Antibody Fv design against a cutC homolog

The target is the copper homeostasis protein cutC homolog from Eumetazoa, possibly just one domain of it.

Target sequence: MEVCVDSVQSAINAQAGGASRVELCSNLMEGGTTPSIGLLRVIKSQITIPVFVMIRSRGGDFCYNDLEMEVMKEDLLALKRAGADGFVFGVLTQDGEVNAAACQSLLDIARPCPVTFHRGNNIII

Starting Fv, with heavy and light chains each numbered sequentially: VH: EVQLVESGGGVVQPGGSLRLSCAASGFTFDDYRMHWVRQAPGKGLEWVSVINIDPDYKYYADSVKGRFSISRDDSKNSLYLQMNSLRTEDTALYYCAKLSDSAIVDDDSYRDGLDVWGQGTTVTVSS VL: QSVLTQPPSASGTPGQRVTISCSGSSSKSGGSYVNWYQQLPGTAPKLLIYSNNYRASGVPDRFSGSKSGTSASLAISGLQSEDEADYYCAAREPGNRRVFGGGTKLTVL

All structures and outcomes here are computed rather than measured, and a change in binding means a change in how a structure prediction model rates the interface.

The first mutant carries heavy Y57L, and the modelled interaction gets weaker. In the starting design, this CDR-H2 tyrosine lies against R41, R81 and A82, all on target helices. With leucine there, the model cannot place the antibody reliably, so there are no new contacts to compare. A broad aromatic ring may cover the flat faces and long stems of the arginines better than a smaller, branched side chain can. The starting design remains the current lead.

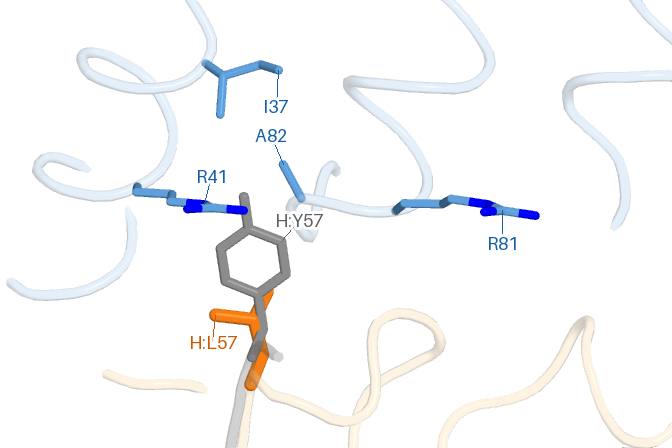
Heavy Y57L near target I37, R41, R81 and A82, with the old side chain in gray, the new one in orange and target residues in blue. Here and below, any dashes link polar atoms that lie close in one sampled model; the description keeps to bonds found in a majority of the models.

Heavy I53L, also in CDR-H2, is predicted to be helpful. Leucine rests against the same target residues as isoleucine did, K80 and R81. Elsewhere, heavy D108 gains a hydrogen bond to the backbone of target M1, and light R92 gains one to the backbone of target T48. Leucine branches farther from the main chain, which may let it settle more comfortably along the nonpolar stems of lysine and arginine, though the local contacts show no difference. This mutant becomes the current lead.

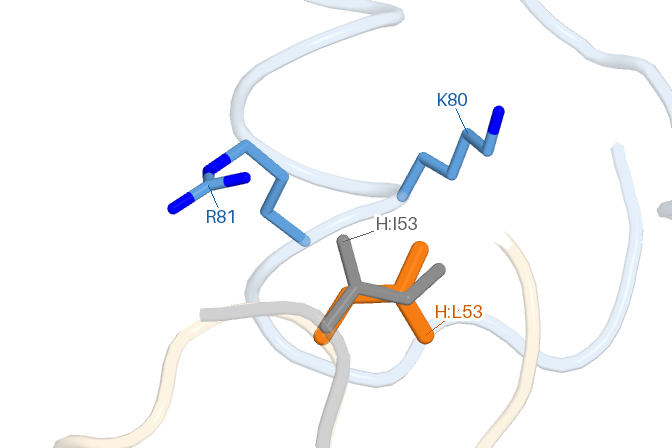
Heavy I53L beside target K80 and R81.

With heavy Y32L and light G31D together, the antibody is much less likely to bind, by the model. Heavy Y32 in CDR-H1 sat against target P112, a contact the leucine does not hold. Light G31 in CDR-L1 only grazed target I49, whereas the aspartate reaches Q15. Light N96 picks up a hydrogen bond to target K44, but heavy D31 also leaves P112 and heavy D108 loses its bond to M1. Aromatic rings stack well on proline, so losing the tyrosine is a plausible cause, but the two swaps cannot be judged separately. Neither is kept.

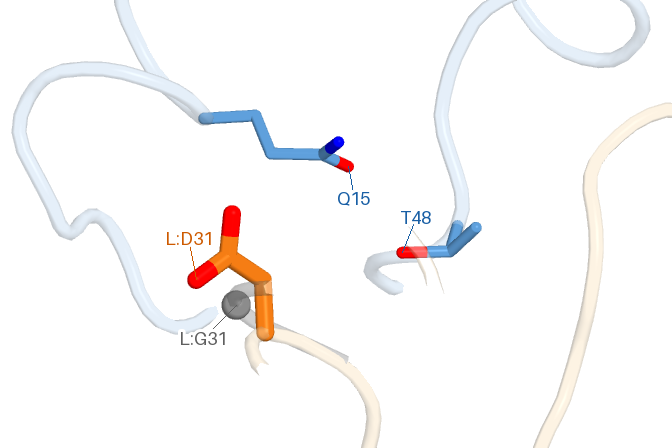
Light G31D with target Q15 and T48.

The modelled interaction gets much stronger with light N96D. In the current lead, this CDR-L3 asparagine makes only glancing contact with K44, on a target helix. Aspartate is almost the same shape but negatively charged, and it forms a salt bridge with that lysine. There are apparent costs: it lies near the like-charged target D85, light R92 lets go of target T48, and light G95 loses a backbone hydrogen bond to target S45. The new charge pair seems to outweigh them, and the swap joins heavy I53L in the current lead.

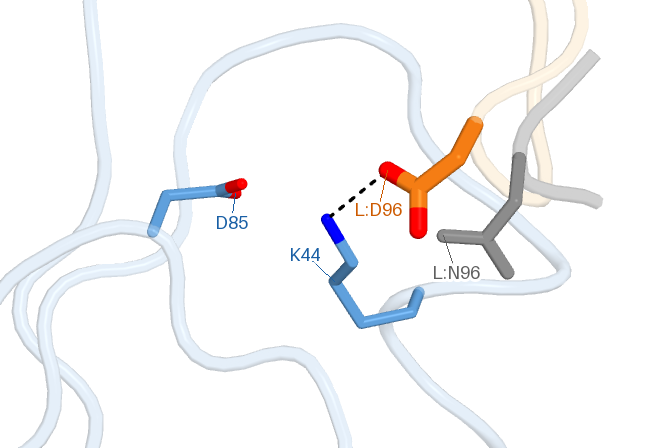
Light N96D next to target K44 and D85.

Pairing heavy D54I with heavy I104R is predicted to be very harmful. D54 in CDR-H2 both touched target R81 and shared a main-chain hydrogen bond with it, and isoleucine keeps only the touch. I104 in CDR-H3 brushed target P114, while arginine finds no lasting partner. Heavy D106 gains contact with target F117, but heavy Y110 comes away from F52. The pair removes a negative charge beside an arginine and adds a positive one near a nonpolar patch, and either could account for the drop. The current lead is unchanged.

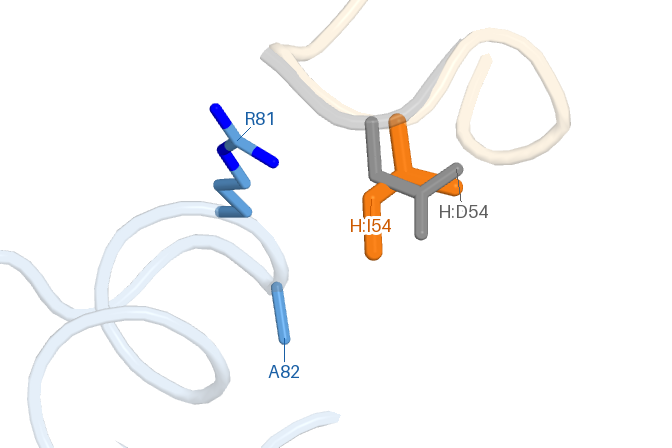
Heavy D54I beside target R81 and A82.

A mutant combining heavy Y32L with light G95E is less likely to bind, by the model. Again the leucine gives up the tyrosine's contact with target P112. In CDR-L3, glutamate preserves the glycine's backbone hydrogen bond to target K44 and adds contact with S45, but forms no salt bridge. Heavy Y57 also gains contact with target R81. These additions do not rescue the pair, whose cost could come from either swap, and both are dropped.

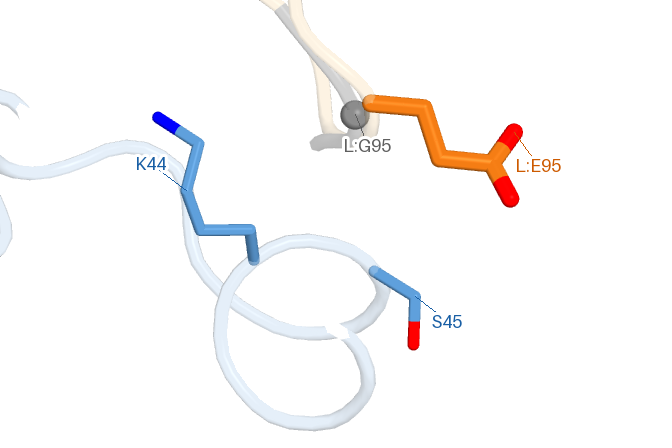
Light G95E with target K44 and S45.

Light D96T makes the modelled interaction far weaker. The salt bridge to target K44 disappears, and threonine hardly reaches the lysine. The like-charge pairing with target D85 goes away and light R92 recovers its hydrogen bond to the T48 backbone, yet these changes do not compensate. Asparagine and threonine are both small and polar, and both fare much worse than aspartate, which points to charge as the useful property here. D96 stays.

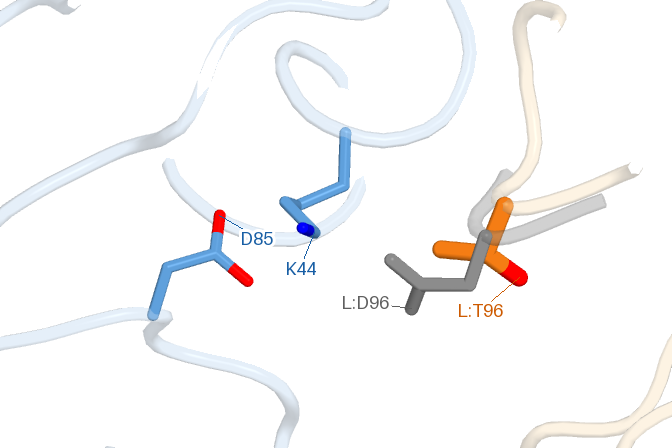
Light D96T near target K44 and D85.

The model predicts that light G95P is harmful. Glycine made a main-chain hydrogen bond with target K44, while proline merely skims K44 and S45. Proline has no amide hydrogen to donate and restricts the backbone, so it probably disturbs the way this part of CDR-L3 meets the helix. Light R92 regains contact with target T48, but the current lead keeps its glycine.

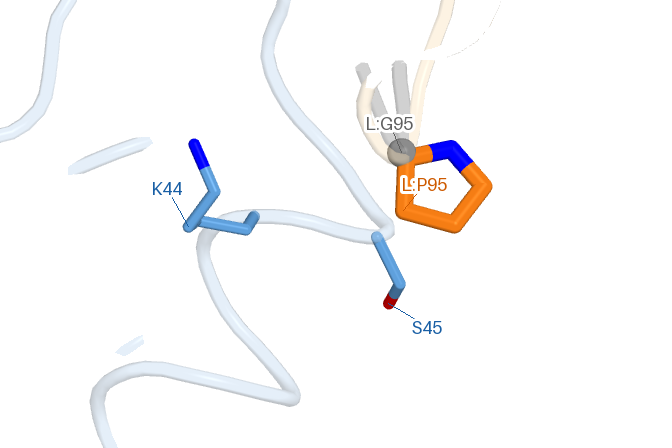
Light G95P beside target K44 and S45.

Heavy Y59D together with light S29Q leaves the modelled interaction about the same. Y59 in CDR-H2 had only marginal contact with target R41 in this comparison, as did S29 in CDR-L1 with Q15. Neither replacement holds on to the target, even though an aspartate could in principle pair with R41. Both positions seem peripheral. The pair is predicted to be harmless but offers no advantage, and it is not carried forward.

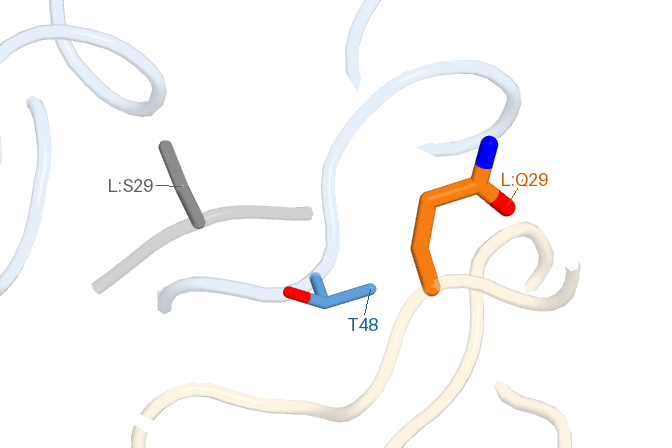
Light S29Q with target T48, shown with the old binder superimposed on the new pose.

Heavy R111I plus light Y33T gives a stronger modelled interaction. Heavy position 111, in CDR-H3, has no stable target contact as either arginine or isoleucine. Light Y33 in CDR-L1 lay against target P50 and hydrogen-bonded to the S20 backbone, and threonine does neither. The gain appears at heavy D108, which now forms a salt bridge and a backbone hydrogen bond with R21, on a target strand. Removing a bulky ring or a nearby positive charge may free CDR-H3 to reach R21, but neither swap can be credited alone. Both enter the current lead.

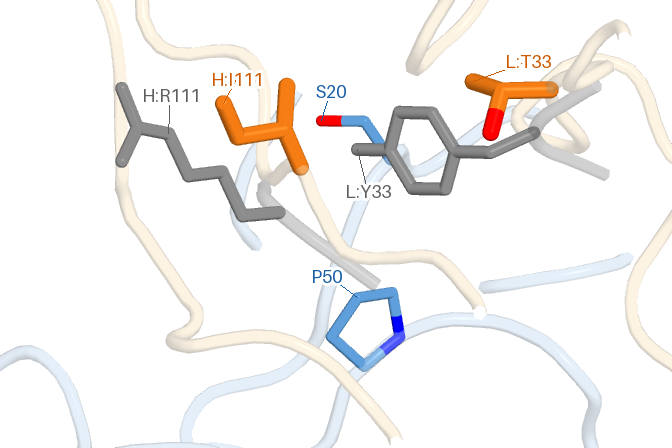
Light Y33T and heavy R111I with target S20 and P50.

With light D96W, the design is less likely to bind, by the model. Tryptophan lies against target K44 and G83 and hydrogen-bonds to the G83 backbone, but it cannot make the aspartate's salt bridge. Farther away, heavy D107 gains a backbone hydrogen bond to target R21 while heavy D108 loses its salt bridge there. The site evidently has room for a large ring, yet the added surface seems to be worth less than the charge pair. The swap is set aside.

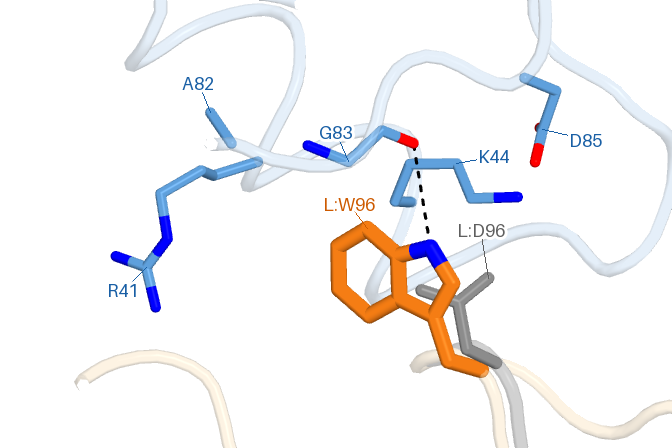
Light D96W among target R41, K44, A82, G83 and D85.

Heavy D54Q weakens the modelled interaction. Glutamine touches target R81 and keeps the main-chain hydrogen bond just as aspartate did, so the contacts do not explain the loss. A negative charge may be useful near target K80 and R81 even without a salt bridge, or the short side chain may help shape CDR-H2. Either idea also fits the earlier mutant containing D54I. The current lead retains D54.

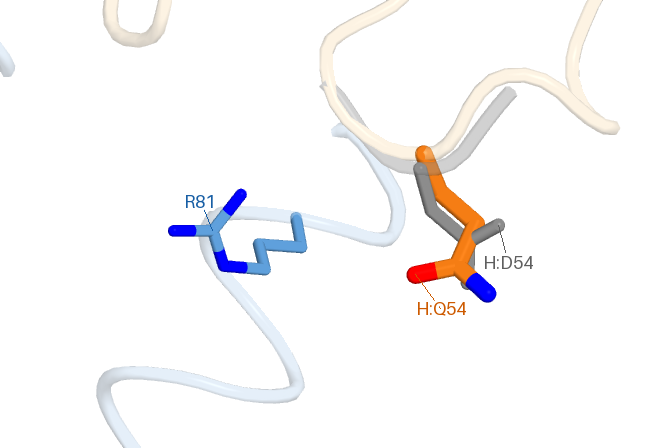
Heavy D54Q beside target R81.

Heavy S102A is predicted to be harmless, with essentially no change from the current lead. Serine and alanine at this CDR-H3 position both rest against P114, in a target loop. The hydroxyl appears to add little, as might be expected against a nonpolar proline ring. With no gain from the swap, serine stays.

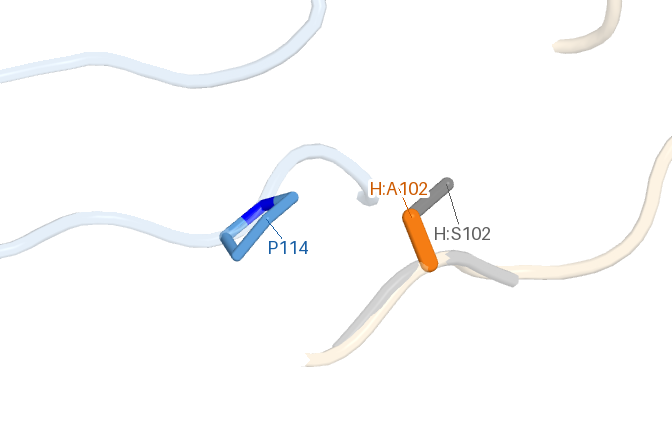
Heavy S102A next to target P114.

When heavy Y32L is combined with light G31N, the modelled interaction gets weaker. This time the leucine stays in contact with target P112, and heavy D101 joins it. Light G31 only brushed target A19 and I49, whereas asparagine hydrogen-bonds to the Q15 backbone. Meanwhile, heavy R33 loses its hydrogen bonds to the backbone of target G83 and A84, which may outweigh those gains. Every mutant containing heavy Y32L fares worse, casting suspicion on that swap, although it never appears alone. Neither swap is adopted.

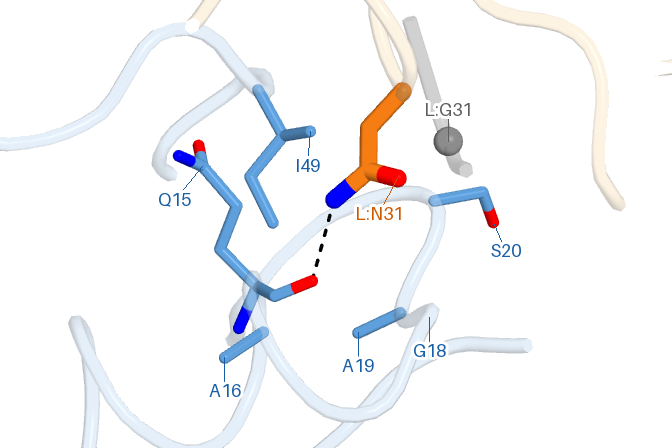
Light G31N with target Q15, A16, G18, A19, S20 and I49.

The best design overall carries heavy I53L and R111I with light Y33T and N96D. It is much more likely to bind than the starting design, by the model, and its interface is predicted with confidence.

Final sequence: VH: EVQLVESGGGVVQPGGSLRLSCAASGFTFDDYRMHWVRQAPGKGLEWVSVINLDPDYKYYADSVKGRFSISRDDSKNSLYLQMNSLRTEDTALYYCAKLSDSAIVDDDSYIDGLDVWGQGTTVTVSS VL: QSVLTQPPSASGTPGQRVTISCSGSSSKSGGSTVNWYQQLPGTAPKLLIYSNNYRASGVPDRFSGSKSGTSASLAISGLQSEDEADYYCAAREPGDRRVFGGGTKLTVL

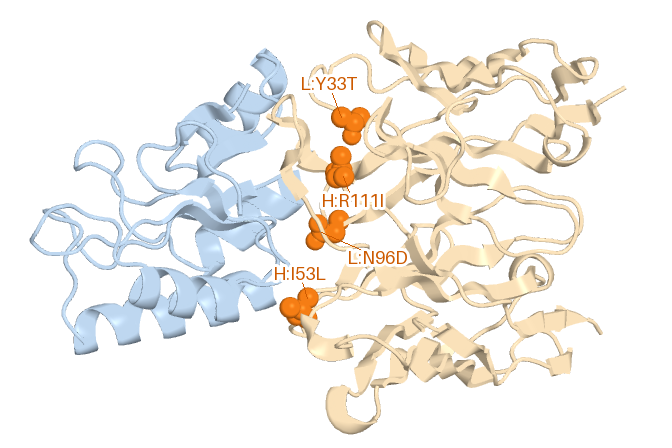
The final complex, with the target in pale blue, the binder in pale orange and side chains that differ from the start as orange spheres.

Against this target, the predictions most clearly favor a negative charge at light 96, where aspartate pairs with target K44, and a glycine at light 95, whose backbone bonds to the same residue. Around target R41 and K80 to A82, they favor leucine at heavy 53, aspartate at heavy 54 and tyrosine at heavy 57. Tyrosine at heavy 32, against target P112, also looks worth keeping. Threonine at light 33 and isoleucine at heavy 111 are favored as a pair, perhaps because they let heavy D108 engage target R21.

The rest of the modelled interface rests on heavy D31 and R33, which form salt bridges with target K80 and D85, and on ring and nonpolar contacts: heavy I104 and Y110 on the patch around target F52 and P114, and light P94 along target Q46 to T48. These positions were not varied on their own, so their importance is inferred from the structure. Heavy 102 accepts serine or alanine, and heavy 59 and light 29 tolerated a joint change. The predictions argue against neutral residues at light 96, proline at light 95, glutamine at heavy 54 and leucine in place of the ring at heavy 57, and they give no support to adding contacts at the expense of a salt bridge.